Mutating a nanobody against a small secreted fungal protein

The target is a small secreted protein from leotiomyceta, possibly a single domain of it: MKCSIFLSTVLAGAALAANSKLNQYANINDCNNDKNIISHASPVVGSCHQIDAKTGAVYLVTGSGAAGEVYSAYANGGCSGKVTEAPVPEGKCVTLPAGTVSMYFGAVA

The starting binder is a nanobody, numbered sequentially rather than by an antibody scheme: QVQLVESGGSLVQPGGSLRLSCAASGRTDGILAVGWFRQAPGKEREFVAAIILKYDSTNYADSAKGRFTLSRDNTKNTVYLQMNSLKPDDTAVYYCAALALVEEGGNSREKRYWGQGTQVTVSS

Co-folded model of the target and the binder:
């Protein structure tokens, strides 16, 4: 059973990434009451995350490290096309503009 | 499109204070956030502090918390880093950085801009 050594090497590389929290809800009321969550995820800084088609509101929390993280919402997949909201605030429920398809989890640098 | 100019770096004694300035010019209306980074000789550049301009949300590296304070003057497109209780370990070139949105043919792109740096030296 030698898999642990290989996993440790991969996890050591991933330990440099800071993780955010993204909670998705159908609407602002569900978000504010923390009910009927569609999904929750911990995207890494520098990644693009798909927004579920039923999502109308999100709750974002900065990942560990707090490295000047800035979250932006996009109209096309892969964090392309037109920005629908930037920056998206954290620490409170936010209604996403209609047509938002993806979110980029960026930072100042 | 955006130019950043740092100023205020100096030689100070341990325990002293400095205020760094980052003045932005050019097409500043798309700037989302401004951050300070530093690089000491032989080390990698590290995050110090950042402010999200729309909400005035600030965050700090652990090494800066309680000693450094970000602020800004909206009328001058300038972000300040007040550094108190300076230690020799704070010696570095301090860089200002900005993250901006740029619109290109109906697509939005994030662009990053860096200043030239300002030297801070904390020495007896």
């Amino acid at each position: 059973m030698k898999c642990s050594i290989f996993l440790s090497t991969v996890l050591a590389g991933a330990a440099l990434a800071a993780n955010s929290k993204l909670n998705q809800y159908a609407n602002i009321n569900d978000c504010n009451n923390d009910k009927n969550i569609i999904s929750h995820a911990s995207p890494v800084v520098g990644s693009c995350h798909q927004i579920d088609a039923k999502t109308g509101a999100v709750y974002l929390v900065t990942g560990s490290g707090a490295a000047g993280e800035v979250y932006s919402a996009y109209a096309n997949g892969g964090c392309s096309g037109k920005v629908t909201e930037a920056p998206v605030p954290e620490g409170k429920c936010v209604t996403l503009p209609a047509g938002t398809v993806s979110m980029y989890f960026g930072a100042v640098a | 499109q955006v130019q950043l100019v740092e100023s205020g770096g100096s030689l100070v004694q341990p325990g002293g204070s400095l205020r760094l300035s980052c003045a932005a010019s050019g097409r500043t209306d798309g700037i989302l956030a401004v951050g300070w980074f530093r690089q000491a000789p032989g080390k990698e550049r590290e995050f110090v502090a950042a402010i999200i301009l729309k909400y005035d949300s600030t965050n700090y590296a652990d090494s800066a918390k309680g000693r450094f304070t970000l602020s800004r003057d909206n009328t001058k497109n300038t972000v300040y880093l007040q550094m108190n209780s300076l230690k020799p370990d704070d010696t570095a070139v301090y860089y200002c950085a900005a993250l901006a949105l740029v619109e290109e043919g109906g697509n939005s792109r994030e662009k990053r801009y860096w200043g030239q740096g300002t030297q801070v030296t904390v020495s007896s």

All structures and binding effects described here come from computation, and none has been measured.

The first design, L32E, is predicted to weaken binding greatly. In the starting binder, Leu32 of CDR1 rests against the target's Val70 and Ala86. With glutamate there, the complex cannot be modelled reliably, so there are no new contacts to read. A plausible explanation is that a charged group gives up water here and gets little back from nonpolar neighbours. The starting sequence remains the working design.

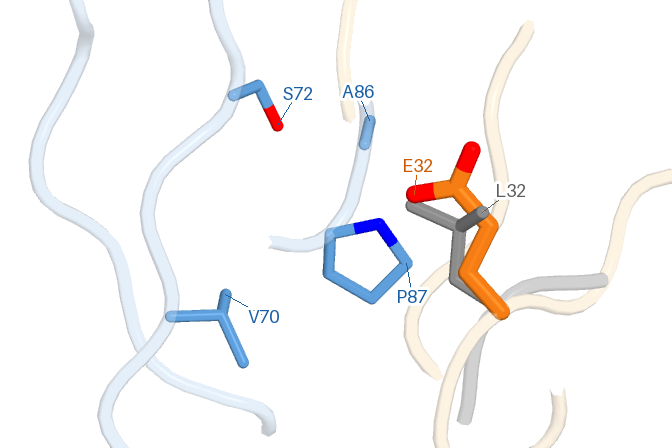
L32E near the target's Val70, Ser72, Ala86 and Pro87, with the old side chain gray, the new one orange and target residues blue. Throughout, dashed lines are the polar contacts of just the one model drawn; the description keeps to bonds found in a majority of the models.

With A50R, computed binding is about unchanged. Ala50 in CDR2 only grazes the target's Gly68 and Val108, whereas arginine hydrogen-bonds to the backbone of Glu69 and lies against Val70. The pose also shifts: the binder's Phe37, Tyr55 and Leu99 gain contacts, while its Leu32 and Ile52 leave the target's Val70 and its Lys54 stops leaning on Pro87. The gains and losses seem to cancel, and the mutation is not kept.

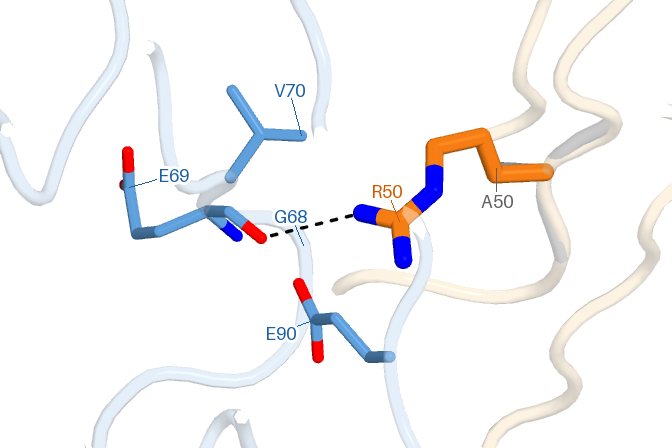
A50R with the target's Gly68, Glu69, Val70 and Glu90, the old binder laid onto the new pose.

S57K is predicted to strengthen binding. Ser57 in CDR2 has no lasting contact with the target, but the longer, positively charged lysine forms a salt bridge with the target's Glu90. No other contact changes, so this pairing is the likely source of the gain. The S57K variant becomes the working design.

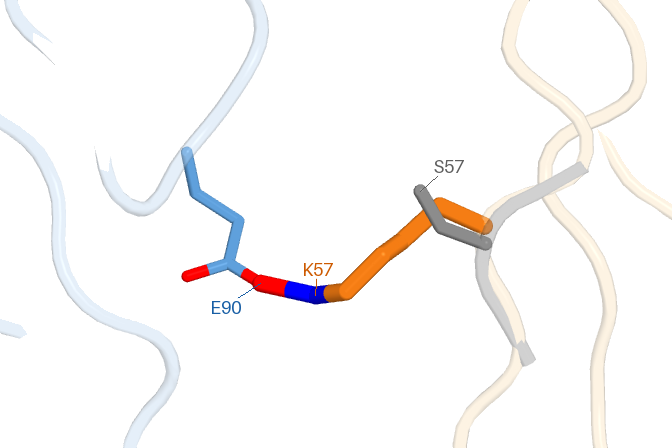
S57K beside the target's Glu90.

At the same position, K57E makes computed binding go down. The salt bridge is replaced by a negative charge close to the target's equally negative Glu90. A bridge gained between the binder's Lys54 and the target's Glu85 does not make up for it. Serine, lysine and glutamate together suggest that the sign of the charge matters here, and Lys57 stays.

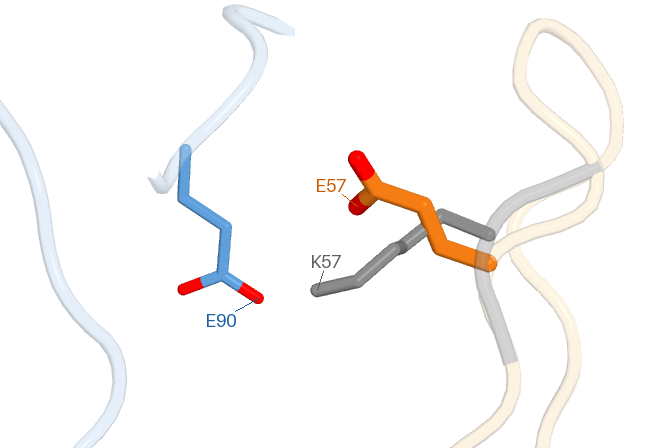
K57E beside the target's Glu90.

The CDR3 pair A97F+G106W gives a large predicted loss. Phe97 reaches the target's Val108 and Ala109, where alanine only brushed Val108. Trp106 remains as peripheral to the target's Gly81 and Lys82 as glycine was, and the binder's Gly105 gains a backbone hydrogen bond to Lys82. These contacts do not explain the loss. Added bulk or the removal of a flexible glycine could strain the loop, but the two effects cannot be separated, and both mutations are dropped.

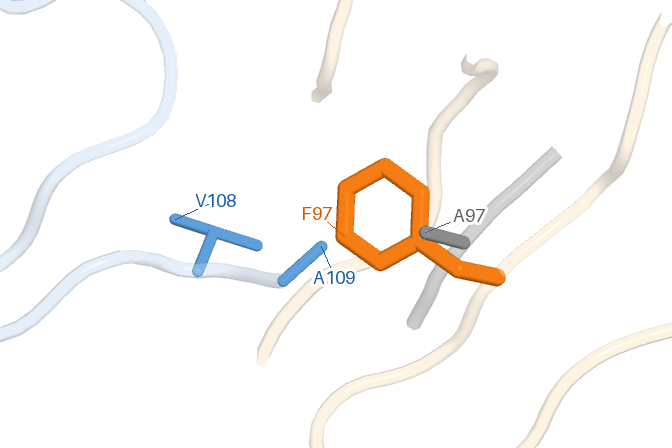
A97F with the target's Val108 and Ala109.

L32F+R112M is predicted to bind far worse. Beforehand, the binder's Leu32 touches the target's Val70 and Ala86, while Arg112 in CDR3 lies along the target's Val108 and hydrogen-bonds to the backbone of Ala107 and Val108. Methionine's side chain cannot donate such bonds, and phenylalanine changes the shape at position 32. No dependable pose emerges to show which matters, and the pair is discarded.

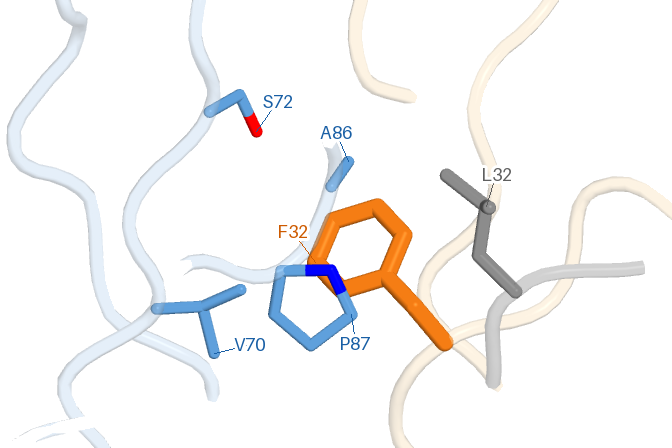
L32F near the target's Val70, Ser72, Ala86 and Pro87.

With L32F alone, predicted affinity falls sharply. The ring keeps contact with the target's Val70 but loses Ala86. The binder's Leu99 also leaves Val70, and its Glu110 leaves the target's Tyr104, although the bridge from the binder's Lys54 to Glu85 appears. Phenylalanine is hydrophobic like leucine, so shape is the likelier problem. It is enough to cause a large loss without R112M, and Leu32 is retained.

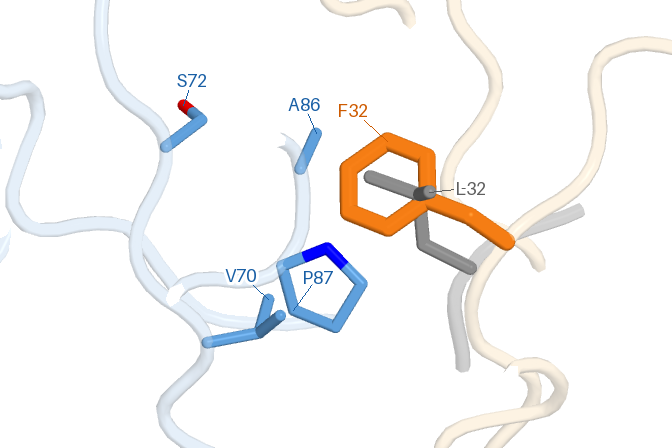
L32F with the target's Val70, Ser72, Ala86 and Pro87.

E110H brings a predicted gain. In CDR3, Glu110 hydrogen-bonds to the target's Ser72 and touches Tyr104. Histidine preserves both interactions and fits more closely against Ser72. The binder's Ala33 and Ile52 now meet the target's Gly68, and its Leu99 trades Val70 for Ala107. A largely neutral ring that can still hydrogen-bond probably suits these uncharged strand residues better than a carboxylate does. His110 joins Lys57 in the working design.

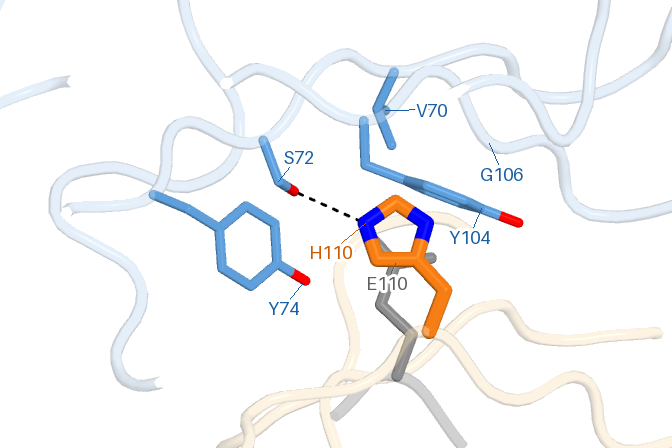
E110H among the target's Val70, Ser72, Tyr74, Tyr104 and Gly106.

Computed binding goes down steeply with L99W. Leu99 in CDR3 covers the target's Gly106, Ala107 and Val108, and tryptophan adds Val70 to these. The binder's Arg112 gains a hydrogen bond to the backbone of Ala109, but its Ala33 and Phe37 lose the target's Gly68 and Ala67, respectively. The large ring may prop the surfaces apart, so that more contact at one residue means a poorer fit overall. Leucine stays.

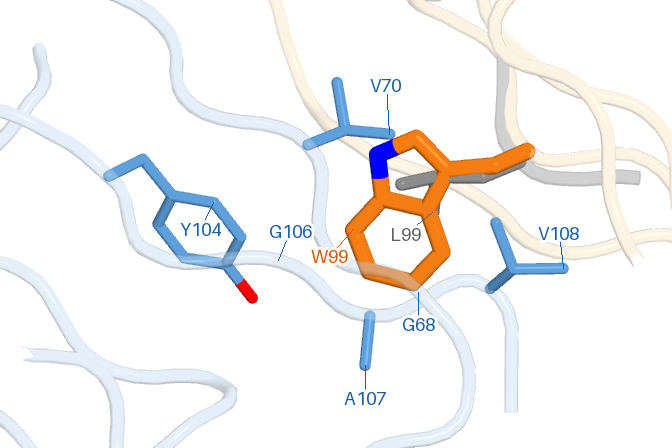
L99W among the target's Gly68, Val70, Tyr104, Gly106, Ala107 and Val108.

Y55I leaves predicted affinity roughly level. Tyr55 in CDR2 rests on the target's Pro87 and Pro89 and hydrogen-bonds to the backbone of Pro87, which isoleucine only skims. Elsewhere, the binder's Arg112 gains contact with Ala109, while its Ser108 and His110 ease away from Val83 and Ser72. Tyrosine's contacts look attractive but seem to contribute little on balance. With no advantage, the mutation is not adopted.

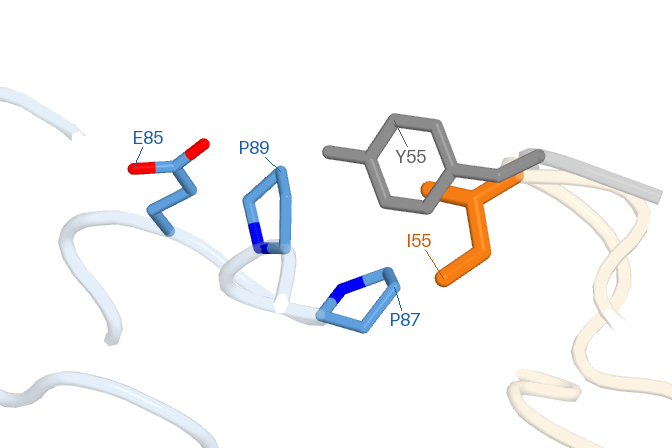
Y55I near the target's Glu85, Pro87 and Pro89.

For Y55V+L101Q, the result is a large predicted loss. Val55, like isoleucine, hardly reaches the target's Pro87. In CDR3, Leu101 lies against the target's Val83 and Ala86, but glutamine leaves them for Tyr74. The binder's His110 and Arg112 gain hydrogen bonds, while its Asn107 and Ser108 lose theirs to Gly81 and Tyr74, and its Leu32 loses Ala86. Since isoleucine was tolerated at 55, removing leucine from a nonpolar patch is the likelier cause, though L101Q is not tested alone. Neither mutation is kept.

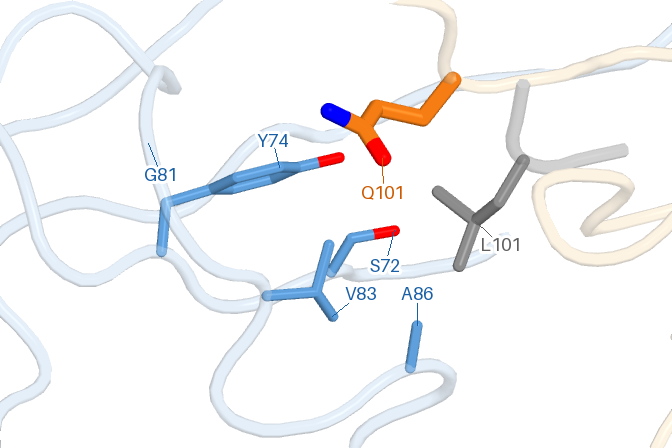
L101Q with the target's Ser72, Tyr74, Gly81, Val83 and Ala86.

A97V+S108R is predicted to bind about as well as the working design. Val97 makes firmer contact with the target's Val108 than alanine did. The binder's Arg108 keeps serine's backbone hydrogen bond to the target's Tyr74 and its contact with Val83, but loses the backbone pairing with Gly81. The binder's Arg112 gains Ala109, while its Ala33 and Phe37 lose Gly68 and Ala67. The mutations may each be neutral or may offset each other, and the working design is unchanged.

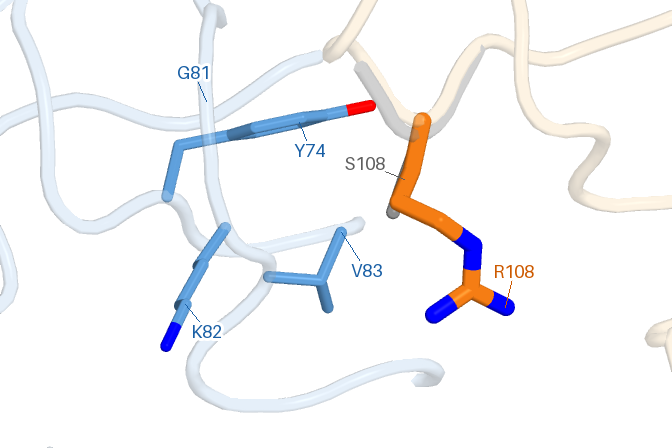
S108R with the target's Tyr74, Gly81, Lys82 and Val83.

Predicted affinity rises with A50S+S108P. Ser50, like alanine, scarcely meets the target's Ala67 and Gly68. Pro108 keeps the backbone hydrogen bond to the target's Tyr74 and the contact with Val83, but loses the pairing with Gly81, consistent with proline having no backbone NH. The binder's Arg112 gains contact with Ala109. The contacts offer little explanation, as the previous design made similar changes without a gain. Proline might stiffen CDR3 in a useful shape, but neither mutation is isolated. Both enter the working design.

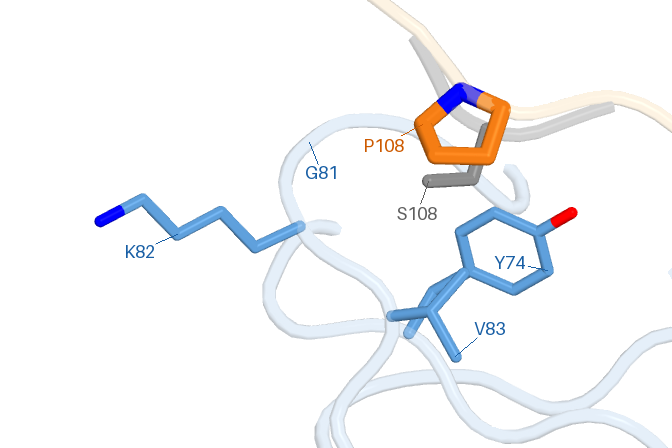
S108P with the target's Tyr74, Gly81, Lys82 and Val83.

L32V+A97I is predicted to weaken binding severely. The binder's Leu32 sits against the target's Ala86, whereas the shorter valine falls almost out of reach of both Ala86 and Val70. Ile97 presses on the target's Val108, but the binder's His110 and Trp114 lose close contact with Ser72 and Ala109. A gap at 32, crowding at 97 or both could be responsible. The pair is set aside.

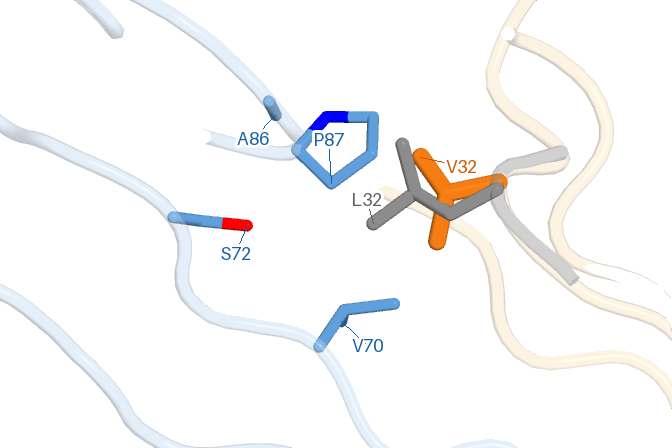
L32V near the target's Val70, Ser72, Ala86 and Pro87.

With L32F+N107Q, computed binding drops a long way. Phe32 touches the target's Val70 instead of Ala86. In CDR3, Gln107 keeps asparagine's contact with the target's Ser80 but loses its hydrogen bond to the backbone of Gly81. The binder's Ala33 leaves Gly68, and its Arg112 loses the hydrogen bonds to Ala107 and Val108. L32F alone already gave a large predicted loss, so this says little about N107Q. Neither is carried forward.

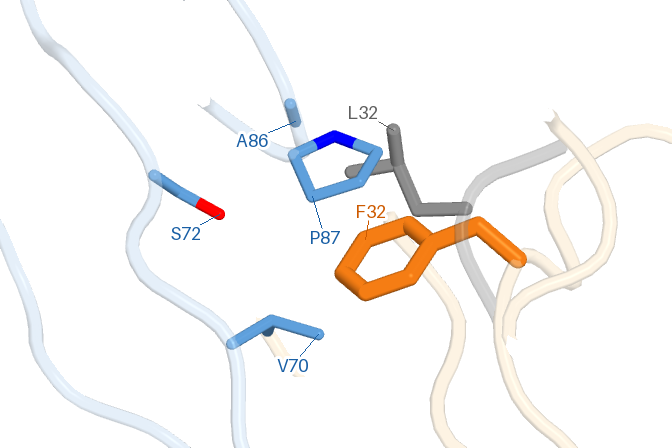
L32F alongside the target's Val70, Ser72, Ala86 and Pro87.

R112N makes no clear difference to computed binding. Asparagine gives up arginine's nonpolar contact with the target's Val108 and Ala109, yet still hydrogen-bonds to the backbone of Ala107 and Val108. This suggests that the position needs neither a positive charge nor a long side chain, and that a polar group able to reach the backbone may be enough. The working design keeps Arg112.

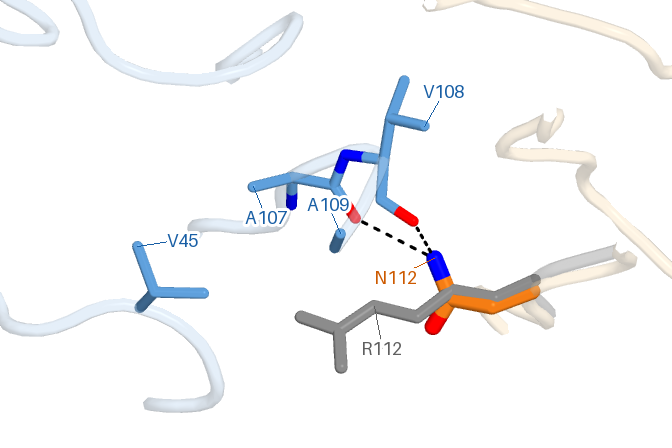
R112N with the target's Val45, Ala107, Val108 and Ala109.

G35M is predicted to bind worse. Gly35 in CDR1 has only marginal contact with the target's Val108, and methionine reaches it fully. However, the binder's Phe37 loses Val108, and its Ala33 and Ile52 lose Gly68. New contacts from the binder's Leu32, Ser50 and Ile52 to Val70, the Ala67 backbone and Pro87 do not compensate. Methionine seems to displace a useful neighbour, so glycine stays.

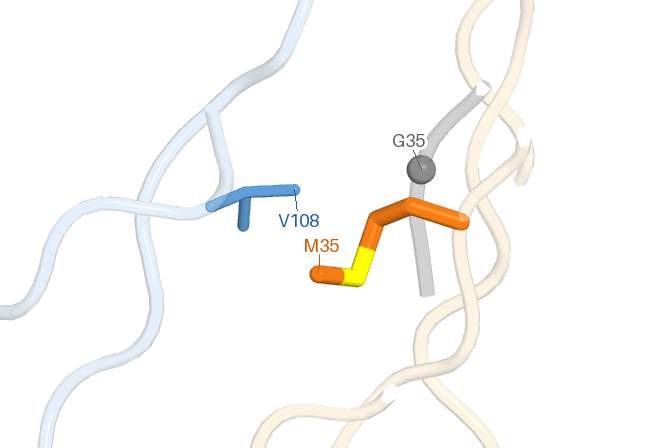
G35M beside the target's Val108.

L32N+R109G produces a large predicted loss. It replaces the binder's Leu32, which contacts the target's Ala86, with a polar amide, and removes a CDR3 arginine that only brushes the target's Tyr74 and Cys79. The resulting pose is too uncertain to interpret. The loss fits the other replacements of Leu32, although glycine could also loosen CDR3. The pair is not kept.

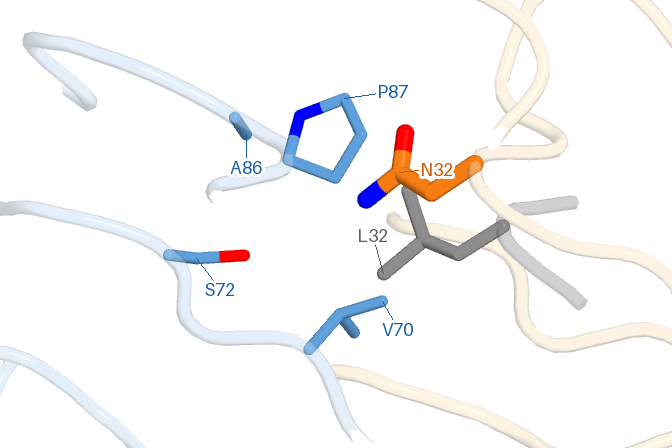
L32N near the target's Val70, Ser72, Ala86 and Pro87.

The best design overall carries A50S+S57K+S108P+E110H. It is predicted to bind far better than the starting nanobody, and its interface is modelled with confidence.

Its sequence is: QVQLVESGGSLVQPGGSLRLSCAASGRTDGILAVGWFRQAPGKEREFVASIILKYDKTNYADSAKGRFTLSRDNTKNTVYLQMNSLKPDDTAVYYCAALALVEEGGNPRHKRYWGQGTQVTVSS

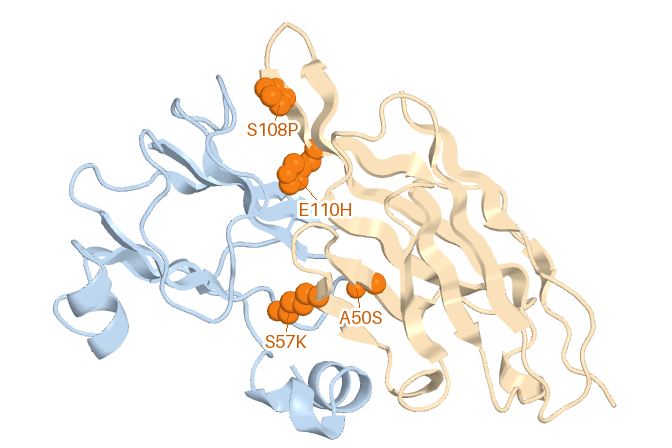
The final complex, with the target pale blue, the binder pale orange and side chains that differ from the start as orange spheres.

For this target, the predictions favor moderately sized hydrophobic side chains over the nonpolar surface. The clearest case is the binder's Leu32 beside the target's Ala86, since every design that replaces it has a large predicted loss. The binder's Leu99 suits the target's Gly106 to Val108, and its Leu101 probably suits Val83. The binder's framework residues Phe37, Phe47 and Trp114 cover the target's Ala67, Val108 and Ala109 between them, though they are never varied.

Among polar contacts, the predictions favor lysine at binder position 57 opposite the target's Glu90, alongside the existing bridge from the binder's Lys54 to Glu85. They prefer histidine to glutamate at 110, facing the target's Ser72 and Tyr104, and accept arginine or asparagine at 112 to hydrogen-bond to the target's backbone. Ser50 and Pro108 are favored as a pair, while position 55 tolerates isoleucine.

The predictions disfavor a negative charge near the target's Glu90, a charged or aromatic replacement for the binder's Leu32, and extra bulk at binder positions 35 and 99, where a new contact comes at the expense of existing ones.